Engineer: Our target is the HTH-type transcriptional regulator SarZ: MIKIEQSIFKTASQIESFLNPEFLEKFGITFTEFLILYKVYKDSDSSVADIQDDIQYKMDSASKKTKKLRDLGLVVKERRKDDERKVCVKITDDGREIVNRVMEYQQRIYNSAEDAFTKEDGETLFLLLQKYRKAFHQYRDTIN

The starting design is an 82-residue minibinder: FFFLLIFLKSLKYLIYASMNPEEAEEYVEAYSSEDDEEEDEELKELLRSGDSPEEIAARLARASSRLFDTAVDFMDDFKKSQ

The two are predicted to dock like this:
């Protein structure tokens, strides 16, 4: 029994159970659908195949989620100018607005929780989780 | 909280990659979320796929790495918005 791994799983599940209903209510998409939107926001040359390579998009899930984003007007498909055989997913102005609103919502959550969990606490936690990730990679190397 | 969730998901997939598929499936069942059933089902389909444990582990490790990069990007964009 490894207490820290169980805490990671439980904490992720608890945060997700809180955020998903809020996310659907405020933005009309799931958090997973937002992650696809965010990938397109950061990389305008993404194809549906590039999106599908992520484990969470396997078994045609990326295509279905991308279609929902298109139906909502948040992304479009376009041919690349330098290779018209390639179809890319591009974000729209409405899609950019969703990303902006998500950032604003995250800021409001942090501001409302500052008494209990400061920005410095979040930075410290992030650094400790990065150290854990590095240590876990070293552990994996010793047993393989 | 959003980049933290993404990062915790990245850690989950890294931990799953260190397990055989049967062990990983037990953790997926134990910590499944009703609000993200589709992701849990996709993960179970990979674990039950019949692919070699090495190929399954490689896919999980790639998903972990992609989520980690996304968490960093999201945190950086959040810092810029302040």
């Amino acid at each position: 029994m490894i207490k820290i791994e169980q805490s990671i799983f439980k904490t992720a599940s608890q945060i997700e159970s809180f955020l998903n209903p809020e996310f659907l209510e405020k933005f009309g998409i799931t958090f997973t659908e937002f992650l696809i939107l965010y990938k397109v926001y950061k990389d305008s040359d993404s194809s549906v195949a590039d999106i599908q390579d992520d484990i969470q998009y396997k078994m045609d899930s990326a295509s279905k989620k991308t279609k929902k984003l298109r139906d909502l007007g948040l992304v479009v498909k376009e041919r690349r100018k330098d290779d018209e055989r390639k179809v890319c997913v591009k974000i729209t102005d409405d899609g950019r607005e969703i990303v902006n609103r998500v950032m604003e919502y995250q800021q409001r959550i942090y501001n409302s929780a500052e008494d209990a969990f400061t920005k410095e606490d979040g930075e410290t936690l992030f650094l400790l989780l990065q150290k854990y990730r590095k240590a876990f990679h070293q552990y994996r190397d010793t047993i393989n | 909280f959003f980049f933290l969730l993404i990062f915790l998901k990245s850690l989950k997939y890294l931990i799953y990659a260190s397990m055989n598929p049967e062990e990983a499936e037990e953790y997926v069942e134990a910590y499944s979320s009703e609000d993200d059933e589709e992701e849990d089902e996709e993960l179970k389909e990979l674990l039950r796929s019949g692919d070699s444990p090495e190929e399954i582990a490689a896919r999980l490790a790639r998903a972990s790495s992609r989520l980690f990069d996304t968490a960093v990007d999201f945190m950086d964009d959040f810092k810029k918005s302040q």

How does it sit?

Analyst: Every structure and outcome here is a computed prediction, untested by experiment. Binder helix 1 lays hydrophobic side chains against the target's helices, touching Phe9, Phe31, Leu129 and Phe136. Helix 2 also covers target Phe9, helix 3 brings acidic residues to target Lys65, and helix 4 meets target Tyr38 and Phe126. This design is our reference until a mutant improves on it and takes over.

Engineer: What does Ser10Ile + Tyr27Trp + Leu43Phe + Leu60Gly do? Binder Ser10 hydrogen-bonds to target Arg133, Tyr27 rests on target Phe9, and neither leucine makes steady target contact.

Analyst: The predicted effect is strongly negative, and the binder has no reliable placement. Losing the serine's hydrogen bond or loosening helix 4 with glycine could be responsible, but neither is isolated.

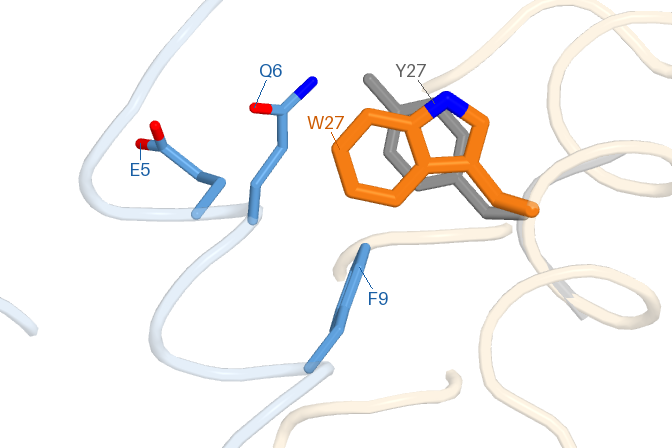
Tyr27Trp, overlaid on the earlier pose near target Glu5, Gln6 and Phe9, with the old side chain gray, the new one orange and target residues blue. The close-ups each come from a single predicted structure, whose polar contacts are dashed; a bond that most other predictions lack is treated as absent in the text.

Engineer: And Ala17Tyr? This helix 1 alanine only grazes target Arg140.

Analyst: It has a negative predicted effect. The tyrosine does lie against Arg140, so the contacts don't explain the decline.

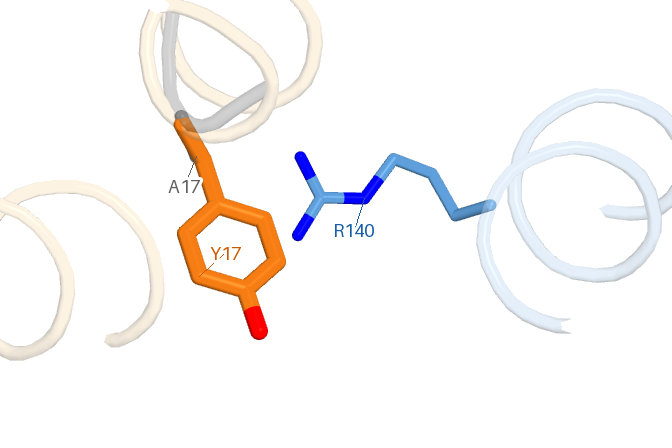
Ala17Tyr beside target Arg140.

Engineer: What about Ile15Met + Ser18Tyr, in the same helix? Both original residues touch target Phe136, and the isoleucine also meets target Glu5 and Phe9.

Analyst: The predicted effect is neutral, so the reference stays. Methionine adds target Ile8, and the tyrosine residue hydrogen-bonds to target His137 and Arg140. Extra contacts need not make a better design.

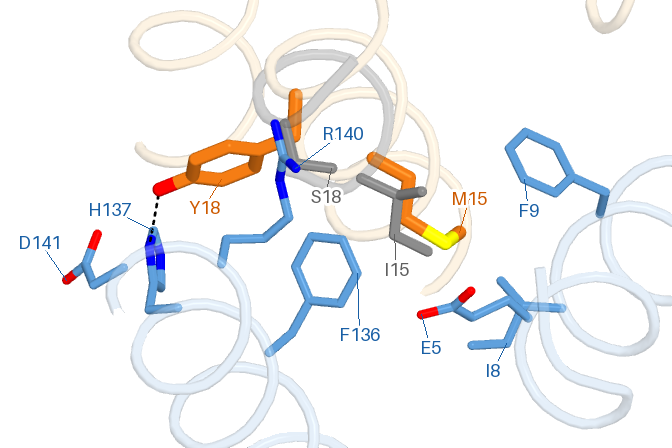
Ile15Met + Ser18Tyr with target Ile8, Phe9, Phe136, His137 and Arg140.

Engineer: How does Asp36Met + Ala63Ile fare? The loop aspartate sits close to target Glu16, and the helix 4 alanine touches target Ile55.

Analyst: Its predicted effect is positive, making it the reference. Methionine lies against target Glu16 and Asn20, isoleucine meets target Tyr57, and binder Lys12 gains a salt bridge to Glu16. Relieving repulsion between two acids plausibly helps, though the larger side chain at 63 may contribute too.

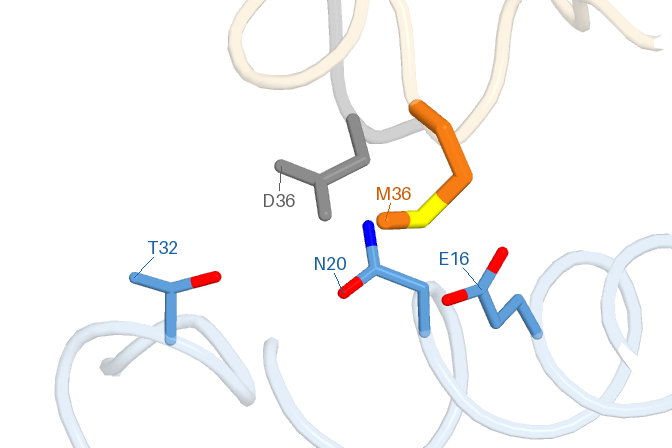
Asp36Met near target Glu16, Asn20 and Thr32.

Engineer: Consider Leu8Val + Lys12Phe + Glu42His + Ala71Leu. On the target, the leucine touches Ile8, Thr11, Ala12 and Leu129, the lysine pairs with Glu16, the glutamate pairs with Lys65, and the alanine brushes Phe126.

Analyst: Here the predicted effect is strongly negative, with no dependable pose. Removing two salt bridges while shrinking a hydrophobic side chain may be too much, but the causes can't be separated.

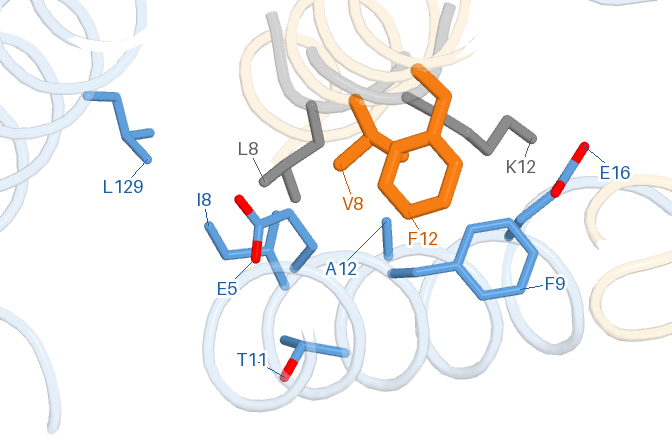
Leu8Val + Lys12Phe among target Ile8, Phe9, Ala12, Glu16 and Leu129.

Engineer: What of Tyr31Ala alone? This helix 2 ring covers target Phe9 and Lys10.

Analyst: The effect is predicted to be negative. Alanine merely skims target Ser13, suggesting that the ring's broad packing surface matters.

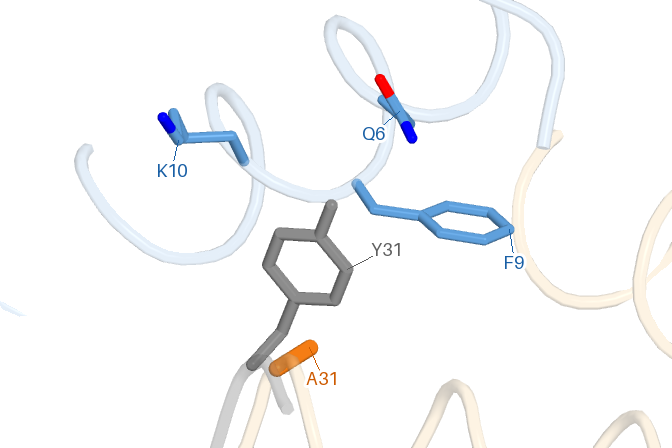
Tyr31Ala beside target Gln6, Phe9 and Lys10.

Engineer: Take Leu4Ser + Glu42Ile + Asp73Asn + Phe74Tyr. On the target, the leucine touches Leu125 and Phe126, the glutamate bonds to Ser61 and Lys65, the aspartate meets Tyr38 and Lys42, and the phenylalanine sits among Phe34, Tyr38, Met103 and Gln106.

Analyst: Together they have a negative predicted effect. Serine makes no stable contact, isoleucine keeps only target Tyr57, and asparagine loses target Lys42. Those losses probably outweigh the tyrosine's new hydrogen bond to target Gln106.

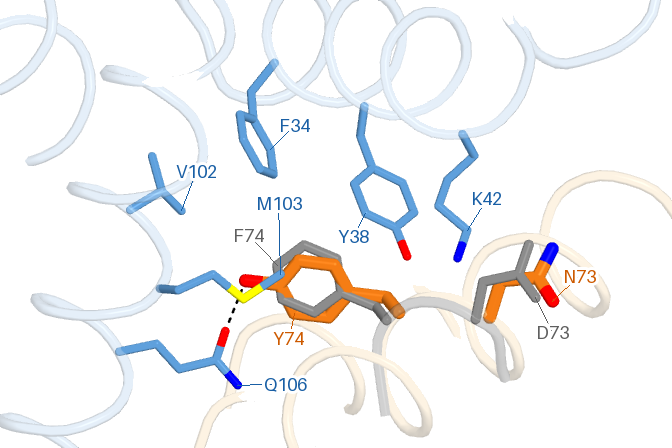
Asp73Asn + Phe74Tyr with target Phe34, Tyr38, Lys42 and Gln106.

Engineer: And Phe3Tyr + Phe7Met + Tyr27Trp + Met75Lys? Binder positions 3, 7 and 75 all touch target Phe126, while 27 rests on target Phe9.

Analyst: The predicted effect is positive, and all four mutations enter the reference. The Phe126 contacts persist, Tyr3 hydrogen-bonds to target Tyr110, and Trp27 spreads across target Glu5, Gln6 and Phe9. The added hydroxyl and wider ring are plausible contributors, though neither is isolated. Tyr27Trp also appears in the first mutant, so a poor combination can contain an acceptable mutation.

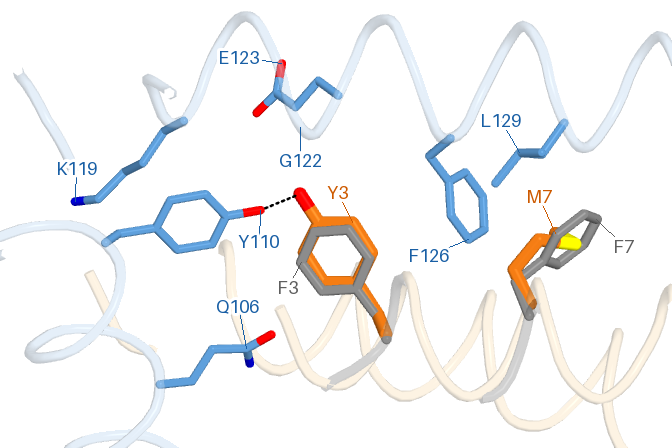
Phe3Tyr + Phe7Met near target Gln106, Tyr110, Phe126 and Leu129.

Engineer: What happens with Asp35Ser? This loop residue touches target Ser17 and Pro21 and has a backbone hydrogen bond with target Asn20.

Analyst: Essentially no change is predicted. Serine keeps the bond and loses the packing, which therefore seems dispensable.

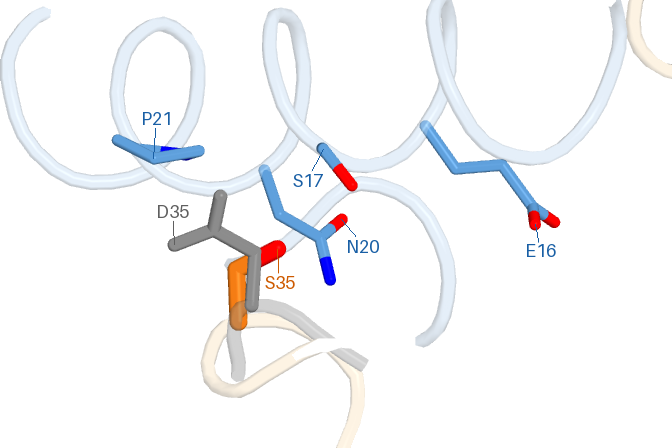
Asp35Ser beside target Ser17, Asn20 and Pro21.

Engineer: How about Phe1Ile + Arg66Asn? The terminal ring touches target Ile109, Tyr110 and Phe117, and the helix 4 arginine forms a salt bridge with target Asp54.

Analyst: The predicted effect is neutral. Isoleucine retains Ile109 and gains a backbone hydrogen bond with Tyr110, while asparagine bonds to the backbone of Asp54. These exchanges may roughly balance.

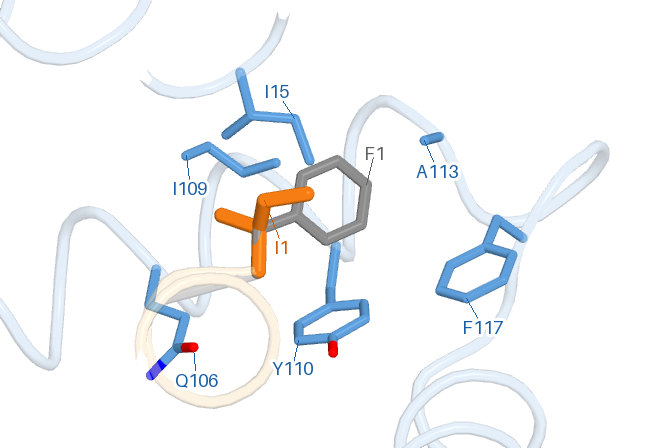
Phe1Ile near target Ile109, Tyr110 and Phe117.

Engineer: What does Ile15Phe + Leu43Arg + Ile63Val + Phe68Gln give? Position 15 touches target Glu5, Phe9 and Phe136, positions 43 and 63 touch target Tyr57, and 68 touches target Gln130 and Arg133.

Analyst: A negative predicted effect. The new ring gains target Ile8 and Tyr132 but leaves Phe9, and glutamine loses Gln130, while both Tyr57 contacts survive. The rigid ring may fit less well than isoleucine or methionine, although any of the four mutations could contribute.

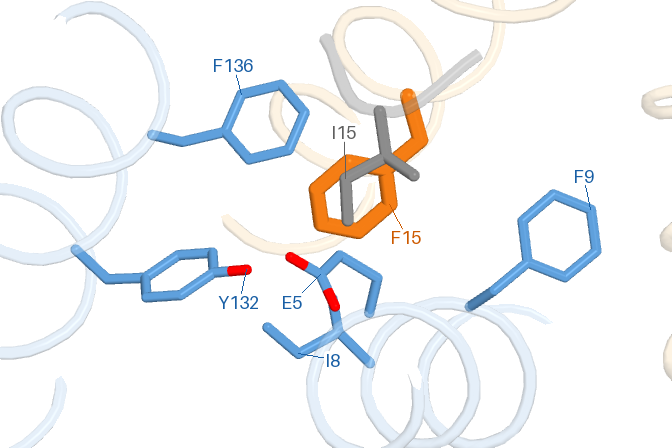
Ile15Phe among target Ile8, Phe9, Tyr132 and Phe136.

Engineer: And Phe1Ile + Phe68Met, replacing the rings that meet target Phe117 and Gln130, respectively?

Analyst: This pair is predicted to be neutral. Isoleucine now touches target Ile15, Leu19 and Ile109, and methionine preserves the contacts with target Gln130 and Arg133. Neither position appears to require an aromatic ring.

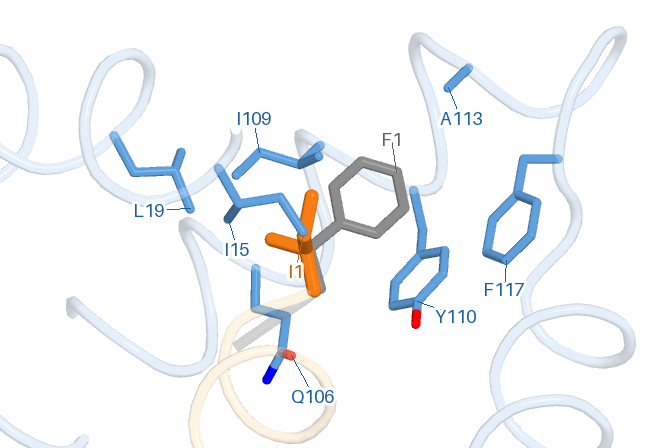
Phe1Ile with target Ile15, Leu19, Ile109 and Phe117.

Engineer: What about Phe68Leu alone, at that same helix 4 contact with target Gln130 and Arg133?

Analyst: The predicted effect is negligible, and the reference stands. Leucine keeps only Arg133, so reaching Gln130 from here seems optional.

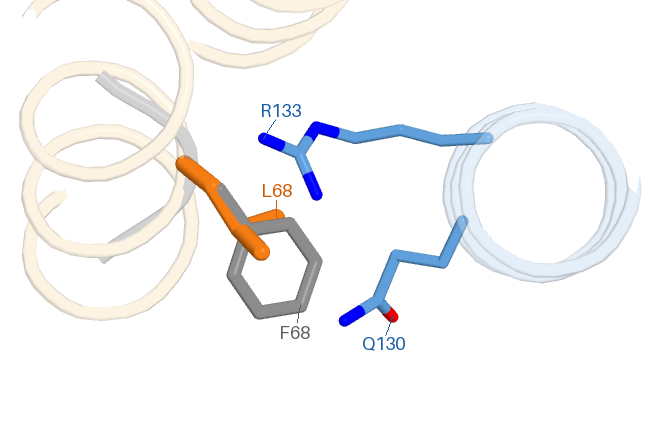
Phe68Leu beside target Gln130 and Arg133.

Engineer: How does Ser18Gly + Asp35Ser fare? The helix 1 serine touches target Phe136 and Arg140, and the aspartate meets target Ser17, Asn20 and Pro21.

Analyst: Its predicted effect is strongly negative, leaving no trustworthy pose. Since Asp35Ser alone is neutral, suspicion falls on Ser18Gly or the combination. Glycine removes the side chain and may destabilize the helix through its flexibility.

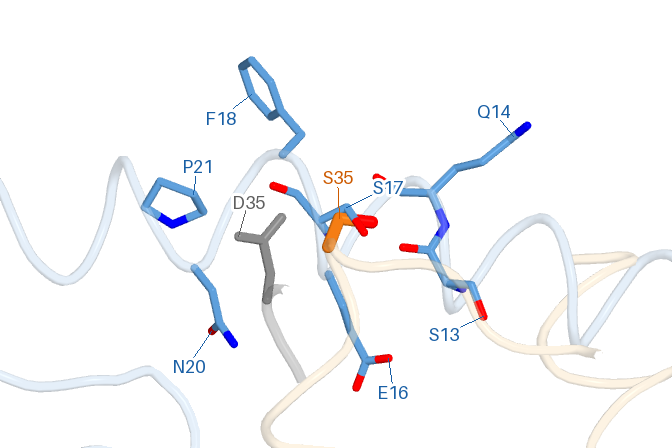
Asp35Ser, overlaid on the earlier pose near target Ser17, Asn20 and Pro21.

Engineer: And Lys9Arg? This helix 1 lysine forms a salt bridge with target Glu16.

Analyst: The predicted effect is positive, and this mutant becomes the reference. Arginine keeps the bridge and adds a hydrogen bond to target Thr32, probably because its broad guanidinium group can serve two partners. The gain comes even though binder Lys12 loses its own bridge to Glu16.

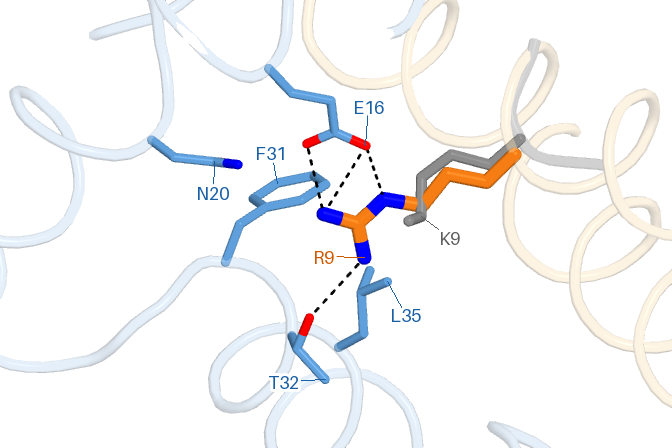
Lys9Arg with target Glu16 and Thr32.

Engineer: Consider Phe2Met + Leu4Phe + Leu5Phe + Lys12Glu, all in helix 1. On the target, the phenylalanine fills a pocket including Phe23, Phe31 and Ile109, the leucines touch Leu125 and Ile15, respectively, and the lysine lies on Phe9.

Analyst: The effect is predicted to be strongly negative. Methionine loses Ile109, and although the new rings add contacts, binder Tyr3 loses its hydrogen bonds to target Gln106 and Tyr110. The extra bulk may shift the helix, and glutamate may repel target Glu16.

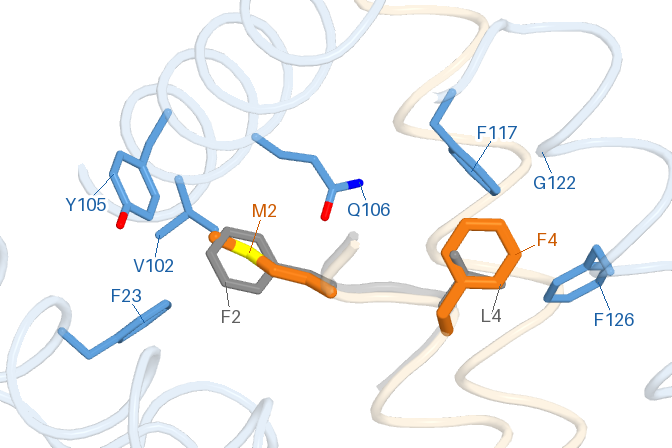
Phe2Met + Leu4Phe among target Phe23, Tyr105, Gln106, Phe117 and Phe126.

Engineer: What of Phe1Met + Arg62His? The ring touches target Ile109 and Phe117, while the helix 4 arginine hardly reaches target Asp53.

Analyst: Their predicted effect is neutral. Methionine keeps both contacts and histidine settles against Asp53. Position 1 again seems to accept different hydrophobic shapes.

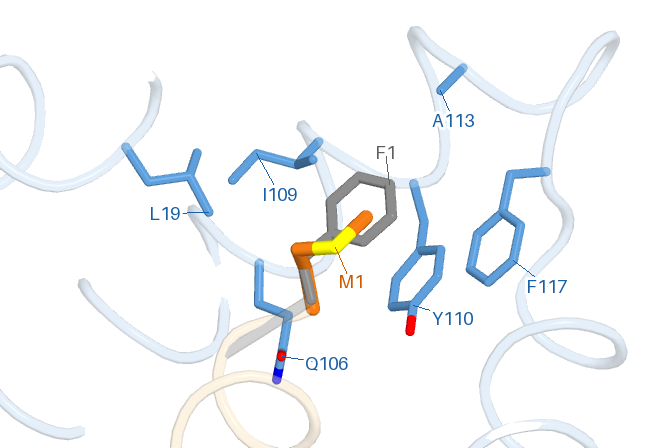
Phe1Met near target Gln106, Ile109, Tyr110 and Phe117.

Engineer: Which design comes out best?

Analyst: The one carrying Phe3Tyr + Phe7Met + Lys9Arg + Tyr27Trp + Asp36Met + Ala63Ile + Met75Lys. It is predicted to be far better than the start, with a confidently modelled interface. Its sequence is: FFYLLIMLRSLKYLIYASMNPEEAEEWVEAYSSEDMEEEDEELKELLRSGDSPEEIAARLARISSRLFDTAVDFKDDFKKSQ

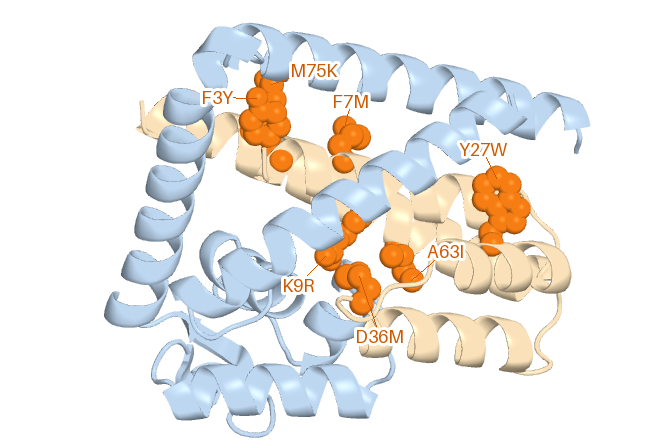
The final complex, with the target pale blue, the binder pale orange and side chains that differ from the start as orange spheres.

Engineer: So what does this target want from a binder?

Analyst: The predictions favor a hydrophobic face on helix 1, with Phe2 in the pocket around target Phe23 and Phe31, and aliphatic side chains at 4, 5, 8, 11 and 15. They favor large aromatics at 27 and 31 over target Phe9, with the clearest evidence for Tyr31. On helix 4, Phe74 and Asp77 meet target Tyr38, though their separate contributions are untested.

Around target Glu16, the preference is for arginine at binder position 9, which also reaches target Thr32, and probably an uncharged residue at 36. The best design also has hydroxyls at 3 and 10 that bond to target Tyr110 and Arg133. Positions 1 and 68 tolerate several hydrophobic side chains, and 35 accepts serine.

The predictions argue against alanine at 31, tyrosine at 17 and probably glycine within the helices. Less certainly, because those mutations come in groups, they discourage shrinking or crowding helix 1's leucines, placing an acid at 12, and giving up Glu42's polar contacts.